User: The target is an RHS repeat protein from Achromobacter.

Target sequence: MSPEVSSTNGAGDTTHFRYDLGGNVTGVRTSTELRTAYDARGNKTFEADGNGNVSTWAYDYFGRLVAHIDIGGAKYFYPYDNARHLLTQTNTRGRNMNYSYDAAGQVTRIYDAAIGQITDYSYDHAGNKVRERTTQGGGHYENNIMA

Starting minibinder: MDEFEITPTPVDLAEAQALFFAPDSRPASGLLRFRDPDGRTRLGSILVLLDSEEADDPDVATPLVDADGEYFVAIIRRR

Computed backbone of the complex, before any changes:
Amino acid sequence: MSPEVSSTNGAGDTTHFRYDLGGNVTGVRTSTELRTAYDARGNKTFEADGNGNVSTWAYDYFGRLVAHIDIGGAKYFYPYDNARHLLTQTNTRGRNMNYSYDAAGQVTRIYDAAIGQITDYSYDHAGNKVRERTTQGGGHYENNIMA
Amino acid sequence: MDEFEITPTPVDLAEAQALFFAPDSRPASGLLRFRDPDGRTRLGSILVLLDSEEADDPDVATPLVDADGEYFVAIIRRR
Repeated sequence: MSPEVSSTNGAGDTTHFRYDLGGNVTGVRTSTELRTAYDARGNKTFEADGNGNVSTWAYDYFGRLVAHIDIGGAKYFYPYDNARHLLTQTNTRGRNMNYSYDAAGQVTRIYDAAIGQITDYSYDHAGNKVRERTTQGGGHYENNIMA
Repeated sequence: MDEFEITPTPVDLAEAQALFFAPDSRPASGLLRFRDPDGRTRLGSILVLLDSEEADDPDVATPLVDADGEYFVAIIRRR
């Protein structure tokens, strides 16, 4: 099945790219319509509302959502590291969460950039969380968690 | 009939993110099969479409994420 790329402008015009078996774009067309599209796993990838608004979803090979544009035009981005851990959650509505991990894949920092809050976690050699410290605006509070 | 050439360039996460959030981007979905600069065939998920800012350049650019979580920008040019 030849893949097709779609984009819709504010007037409801959708641009479609057609591909051959070698992956070369062989055509382009413009149309207006209501439609929904799904990937081979059944995940929704495209939806048009008939008023020129569209929503899109992009997934990686593992089926994880990487990028989303909602019907109102807000954008959401969810990049992952090579060890498959979520790195950030950013969107056009003001969310800006940033995550750091140790070599064992355990979260060591959550940075909520929207409010300037940093939470740090420490773990013992068995992987049990032993400390949680939150800092915001130069202040902080802290819990020591015993395994 | 029209044919297109796809020229992919690897980009880091920050560049892919900046392109995805570009205010003039158009919503888009789909998969793009391409050959990377090392000659490896890859399959990438399209994040958005970006039109050329130059009126005499009809190229379309798309930031992509591939199956391994690597980012590219592909230029799609009519031949």

Reply: All the structures here are computed, as is every judgment of whether a change strengthens, weakens or preserves binding.

User: Binder Gly69 sits in a loop, with no steady target contact. Is G69S predicted to disrupt association with the target?

Reply: Yes, severely. No reliable bound structure emerges, and the contacts don't explain why.

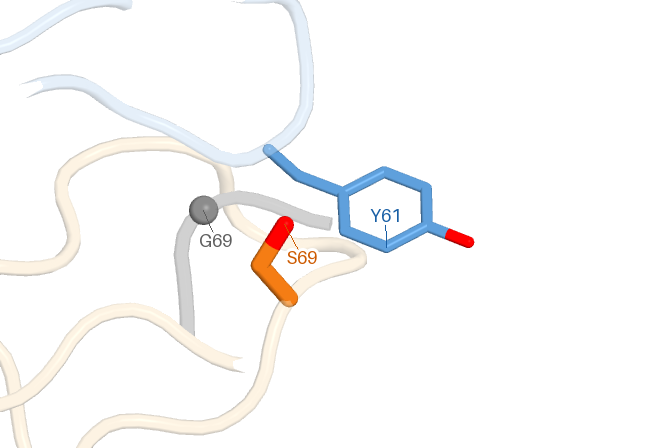
G69S near target Tyr61, with the old side chain gray, the new one orange and target residues blue. These views use one predicted model apiece and draw its polar contacts as dashes; a bond that most other predictions lack is treated as absent in the text.

User: Binder loop residue Ala28 rests against target Ser7. If we make A28R, do we lose predicted affinity?

Reply: Yes, it falls sharply, and the binder has no dependable placement. A long, charged arginine may fit poorly against this target strand.

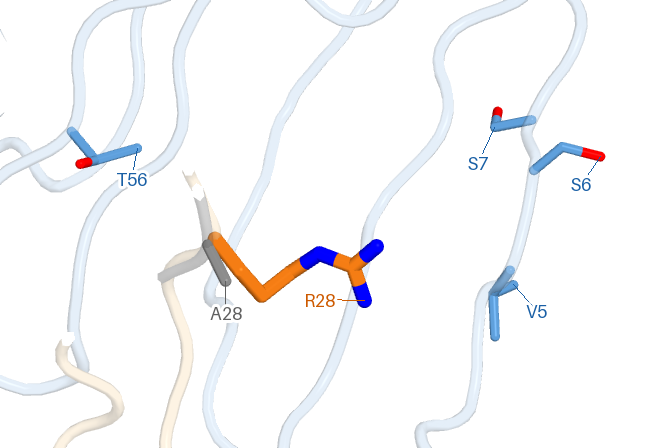
A28R with target Val5, Ser6, Ser7 and Thr56.

User: Is F4L/R26N/L32S/V48F predicted to improve on the best design so far? Binder Phe4 lies against target Val25 and Val28, with a backbone hydrogen bond to Val25. Arg26 hydrogen-bonds to target Ser7, Leu32 meets Tyr19, and Val48 grazes Ile69.

Reply: No, it is a large step backward, with no convincing complex. Lost contacts or the added bulk at binder position 48 could be responsible, but the changes can't be separated.

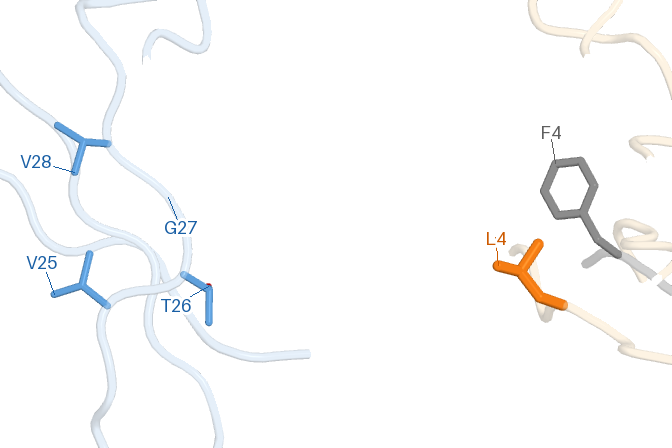
F4L with target Val25, Thr26, Gly27 and Val28.

User: Asp66, in the binder's fourth strand, has no lasting target contact. Does D66N disrupt the modelled association?

Reply: No, it promotes it, and this becomes the best design so far. Asn66 makes no steady contact either, but the binder shifts: its Leu47 gains target Ala67, while its own Ala67 leaves target Tyr61. Removing the negative charge may help indirectly.

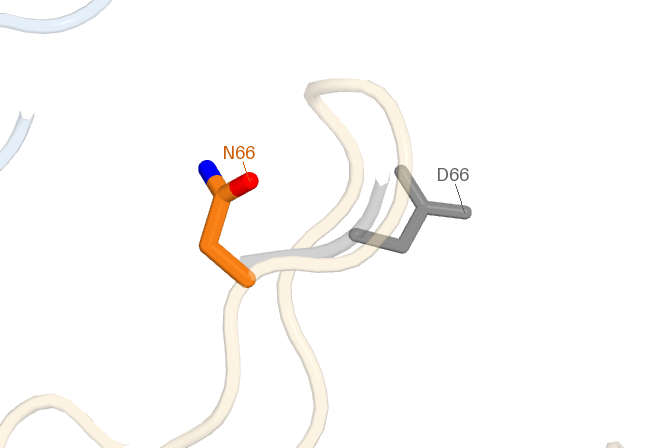
D66N, with the old binder laid onto the new pose and no target residue close enough to draw.

User: With Asn66 in place, does F21E/A28T/L47V/D68Y cost predicted affinity? Binder Phe21, on the helix, contacts target Lys75, Phe77, Thr90, Asn91 and Thr92. Leu47 meets target Ala58, Ala67 and Phe77, while Ala28 brushes Thr56 and Asp68 brushes Tyr61.

Reply: Yes, a great deal, and the binding mode becomes uncertain. Trading a well-packed ring for charged glutamate is a plausible cause, though it isn't tested alone.

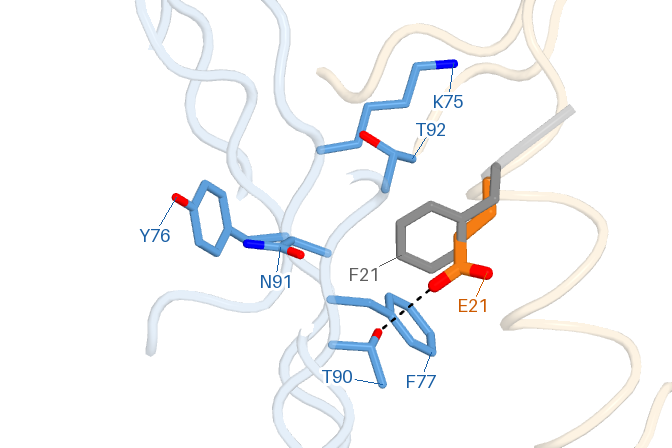
F21E with target Lys75, Tyr76, Phe77, Thr90, Asn91 and Thr92.

User: Is Q17Y/F20I/F21W/R26N a predicted improvement? Binder Gln17 touches target Phe77, Phe21 spans the patch just described, and Arg26 now skims Asn9. Phe20 nestles among target Ala67, Ile69, Lys75, Tyr76 and Phe77, its backbone hydrogen-bonding to Lys75.

Reply: No, it is far worse, without a trustworthy pose. The helix face stays hydrophobic, so its shape may matter as much as its greasiness.

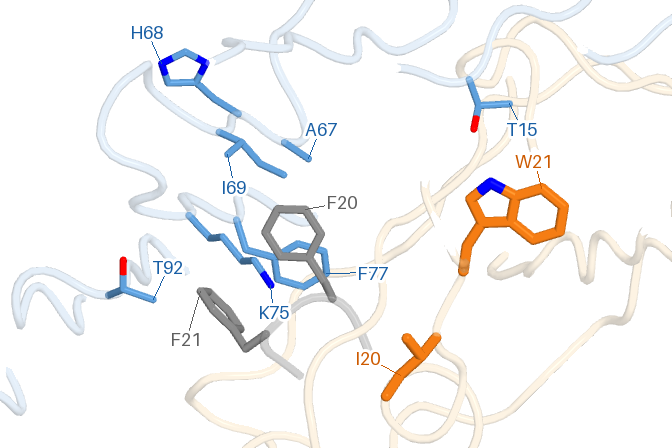
F21W and F20I laid onto the earlier pose, with target residues including Ala67, Ile69, Lys75 and Phe77.

User: Would R26L/I46W/L47I/Y71L be expected to disrupt association? Binder Arg26 skims target Asn9, Ile46 lightly touches Tyr19 and Ala58, Leu47 meets Ala58, Ala67 and Phe77, and Tyr71 leans on Phe77.

Reply: Yes, badly, and no clear docking remains. Changing both Leu47 and Tyr71 may disturb the hydrophobic cluster around target Phe77, although the bulky tryptophan could also interfere.

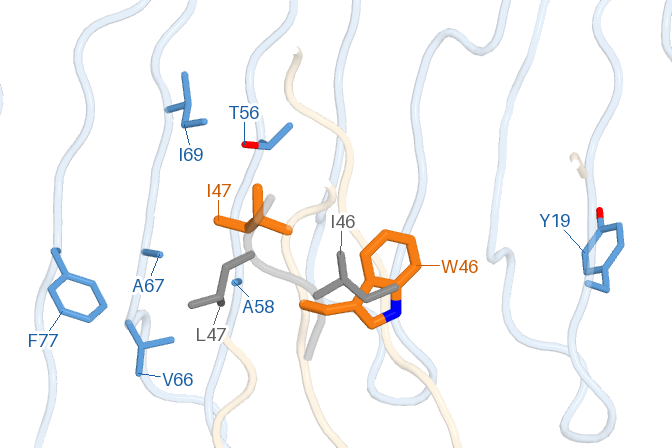
L47I and I46W with target residues including Tyr19, Ala58, Ala67 and Phe77.

User: If we make F4A/Q17E/L49D/D59E, does computed affinity drop? Binder Phe4 now covers target Thr26, Gly27 and Val28. Gln17 touches target Phe77, Leu49 grazes target Phe17, and Asp59 has no steady partner.

Reply: Yes, steeply, and the complex can't be modelled with confidence. New negative charges beside target aromatic rings may be costly, but no single change is isolated.

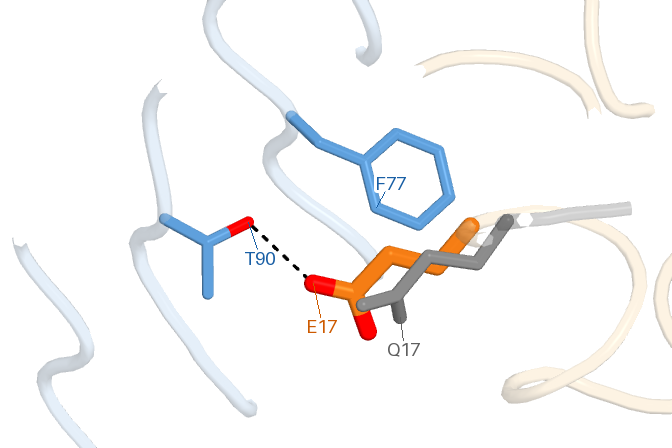
Q17E with target Phe77 and Thr90.

User: Is F4M/F20V/L47K/P58R predicted to beat the best design so far? Binder Phe4 covers target Thr26 to Val28, Phe20 and Leu47 share target Ala67 and Phe77, and Pro58 has no regular contact.

Reply: No, it falls far behind, with no settled pose. Valine probably underfills the space Phe20 occupied, and lysine brings charge to the same nonpolar patch.

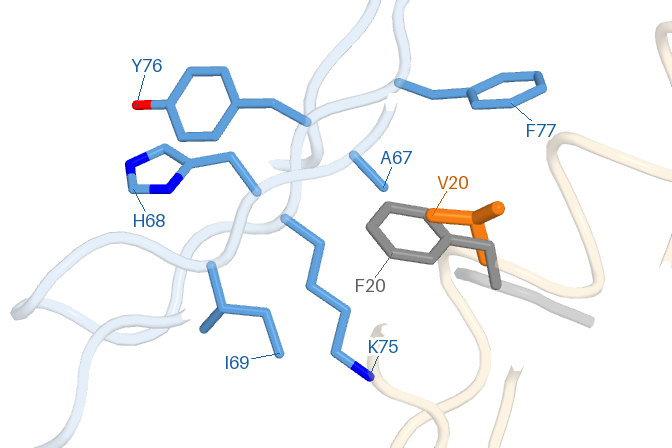
F20V with target Ala67, His68, Ile69, Lys75, Tyr76 and Phe77.

User: Does L13W/F20I/A22W/L49Y disrupt predicted association? Binder Leu13 rests on target Phe77 and Pro79, Phe20 sits between Ile69 and Phe77, Ala22's backbone hydrogen-bonds to Lys75, and Leu49 grazes Phe17.

Reply: Yes, strongly, and again no credible complex forms. Large rings added elsewhere don't appear to make up for losing Phe20, and may cause crowding themselves.

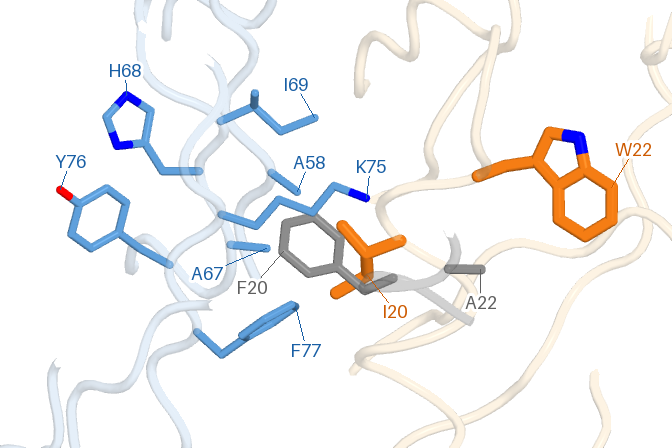
F20I and A22W with target residues including Ala67, Ile69, Lys75 and Phe77.

User: Do we lose modelled affinity with P23E/A61R/P63V/G69S? Binder Ala61 lies against target Phe17, while Pro23, Pro63 and Gly69 have no steady contacts.

Reply: No, we gain it, making this the best design so far. Ser69 hydrogen-bonds to the backbone of target Tyr80 and Asp81 and rests against Asn82. Arg61 only brushes target Thr15, and Glu23 and Val63 make no lasting contact. The serine's bonds may help, but G69S alone fared much worse in the starting binder, so its effect seems to depend on the accompanying changes or Asn66.

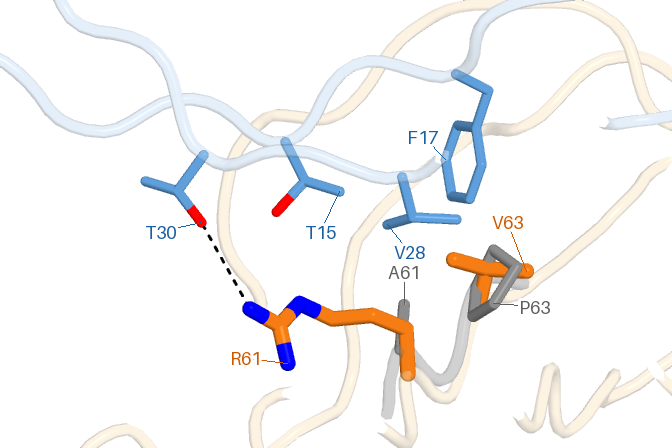
A61R and P63V with target Thr15, Phe17, Val28 and Thr30.

User: Building on that, is S25Q/P27A/L31T/L32R a predicted improvement? Binder Ser25 hydrogen-bonds to target Lys75, Pro27 lies against Val54 and Ile69, Leu31 meets Asp39, and Leu32 meets Val25.

Reply: No, it is roughly equal and isn't kept. Gln25 just reaches target Lys75, Ala27 skims Val54, Thr56 and Ile69, and Thr31 and Arg32 have no steady partners. The binder shifts, and its Phe20 loses target Tyr76. These contacts seem individually dispensable.

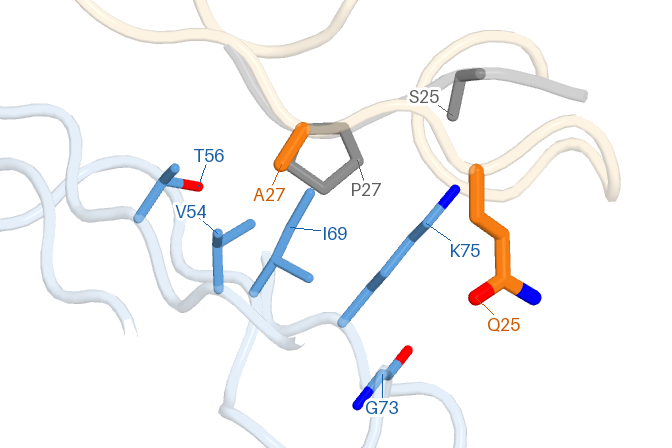
P27A and S25Q with target Val54, Thr56, Ile69, Gly73 and Lys75.

User: Is M1H/Q17V/F21Y/S25Q expected to disrupt association? Binder Met1 has no steady contact, Gln17 touches target Phe77, Phe21 covers Lys75, Phe77 and Thr90 to Thr92, and Ser25 bonds to Lys75.

Reply: Yes, greatly. Yet Tyr21 keeps the ring's contacts and adds hydrogen bonds to target Thr90 and the backbone of Phe77, Thr90 and Asn91. Val17 still meets Phe77, His1 stays free, and Gln25 only grazes Lys75. Binder Leu47 gains target Phe77 as Leu13 loses it, and Ser69 gains packing against Asp81. The contacts don't explain so large a drop, though the new bonds may not repay burying a hydroxyl.

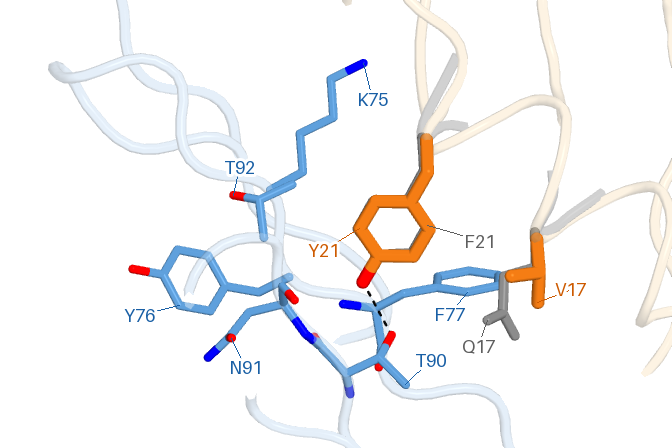
F21Y and Q17V with target Lys75, Tyr76, Phe77, Thr90, Asn91 and Thr92.

User: Does F21A/A28Y/S29F/L31P lower predicted affinity? Binder Phe21 covers that same patch, Ala28 brushes target Thr56, Ser29 lies against Thr45 and Thr56, and Leu31 meets Asp39.

Reply: Yes, by a wide margin. Ala21 scarcely reaches target Lys75 and Thr92, Tyr28 only brushes Thr56, and Pro31 has no steady partner. Phe29 finds target Leu34, Ala37, Phe46 and Thr56. As the pose shifts, binder Gln17 bonds to Thr90, but Phe20 loses its backbone bond to Lys75. The new packing probably can't compensate for a loosened helix.

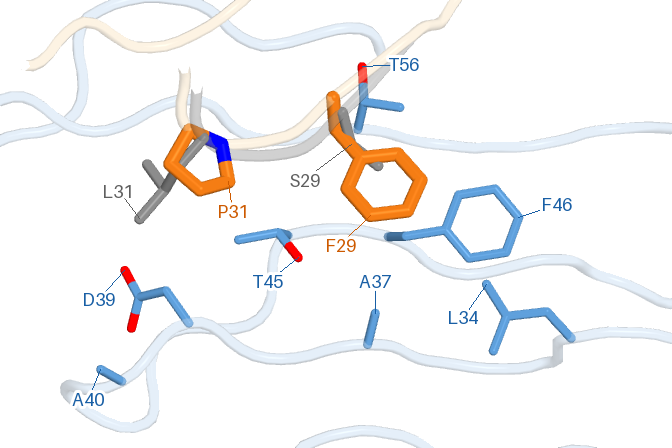
S29F and L31P with target residues including Leu34, Ala37, Asp39, Phe46 and Thr56.

User: Is P8A/L13I/V48S/I75T predicted to improve on the best design so far? Binder Leu13 rests on target Phe77 and Pro79, Val48 grazes Ile69, and Pro8 and Ile75 lack steady contacts.

Reply: Yes, and it takes over as the best design so far. Ile13 keeps both partners, while Ala8, Ser48 and Thr75 have none. Binder Gln17 gains packing and a hydrogen bond with target Thr90, and Leu47 gains Ala58, though Phe20 loses Tyr76 and Ser25 loses a bond to Lys75. The helix may sit better, but no one change can take the credit.

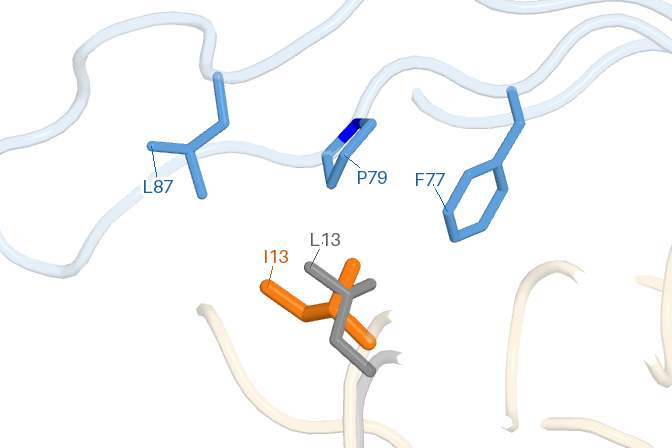
L13I with target Phe77, Pro79 and Leu87.

User: From there, does F4M/R26A/I46L/S69A disrupt computed association? Binder Phe4 covers target Val25 to Val28, Arg26 meets Asn9, Ile46 brushes Tyr19 and Ala58, and Ser69 hydrogen-bonds along Tyr80 to Asn82.

Reply: No, it is essentially unaffected, and the changes aren't kept. Met4 has no steady contact, Ala26 grazes target Ile69, and Leu46 grazes Ala58. Ala69 rests against target Asp81 and Asn82 without hydrogen bonds. The binder shifts, parting its Leu31 from target Tyr19 and its Arg33 from Gly22 and Gly23. Neither Phe4's ring nor Ser69's hydroxyl appears essential here.

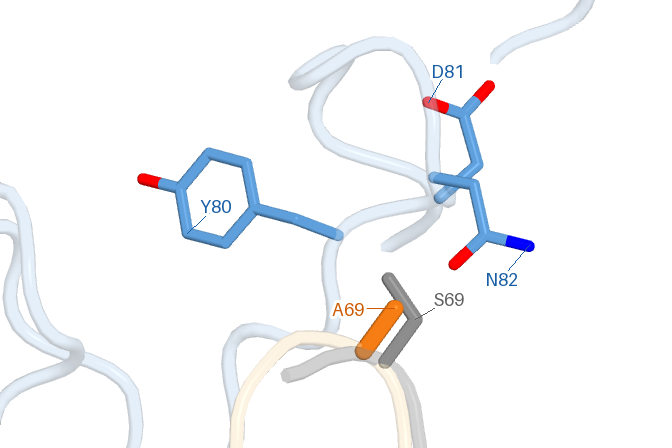
S69A with target Tyr80, Asp81 and Asn82.

User: Which design is best overall, and what does this target want?

Reply: The best combines D66N, P23E/A61R/P63V/G69S and P8A/L13I/V48S/I75T. It is predicted to bind far better than the start, with a confidently modelled interface.

Final sequence: MDEFEITATPVDIAEAQALFFAEDSRPASGLLRFRDPDGRTRLGSILSLLDSEEADDPDVRTVLVNADSEYFVATIRRR

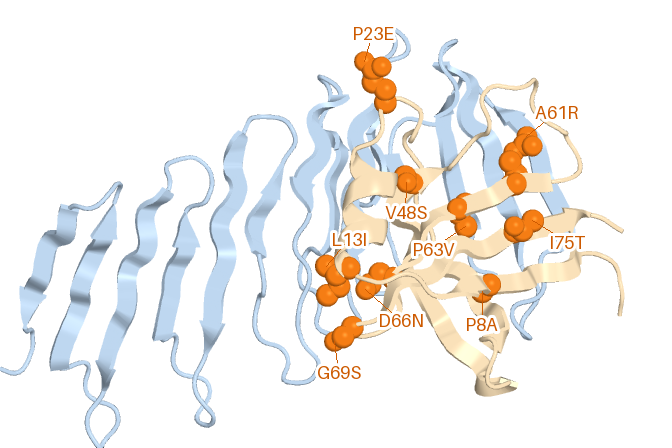
The whole final complex, with the target pale blue, the binder pale orange and side chains that differ from the start as orange spheres.

The predictions favor a closely fitted, largely hydrophobic face around target Phe77. Binder Phe20 covers target Ala67, Ile69, Lys75 and Phe77, and Phe21 extends the contact to Thr90, Asn91 and Thr92. Around them, the favored binder has aliphatic side chains at 13 and 47, an aromatic ring at 71, and Gln17 hydrogen-bonding to target Thr90. Backbone hydrogen bonds tie binder residues 20, 22 and 25 to target Lys75, and residues 27 and 29 to target Thr8 and Ser6.

At the edges, the predictions prefer neutral asparagine to aspartate at binder position 66. They accept serine or alanine at 69 beside target Asp81 and Asn82, though serine failed in the starting binder. Positions 4, 25, 26, 27, 31 and 32 can tolerate some substitution.

They argue against arginine at 28 and against replacing Gln17, Phe20, Phe21 or Leu47. Every design altering one of those four fared far worse, even with added hydrogen bonds, although each carried other changes too.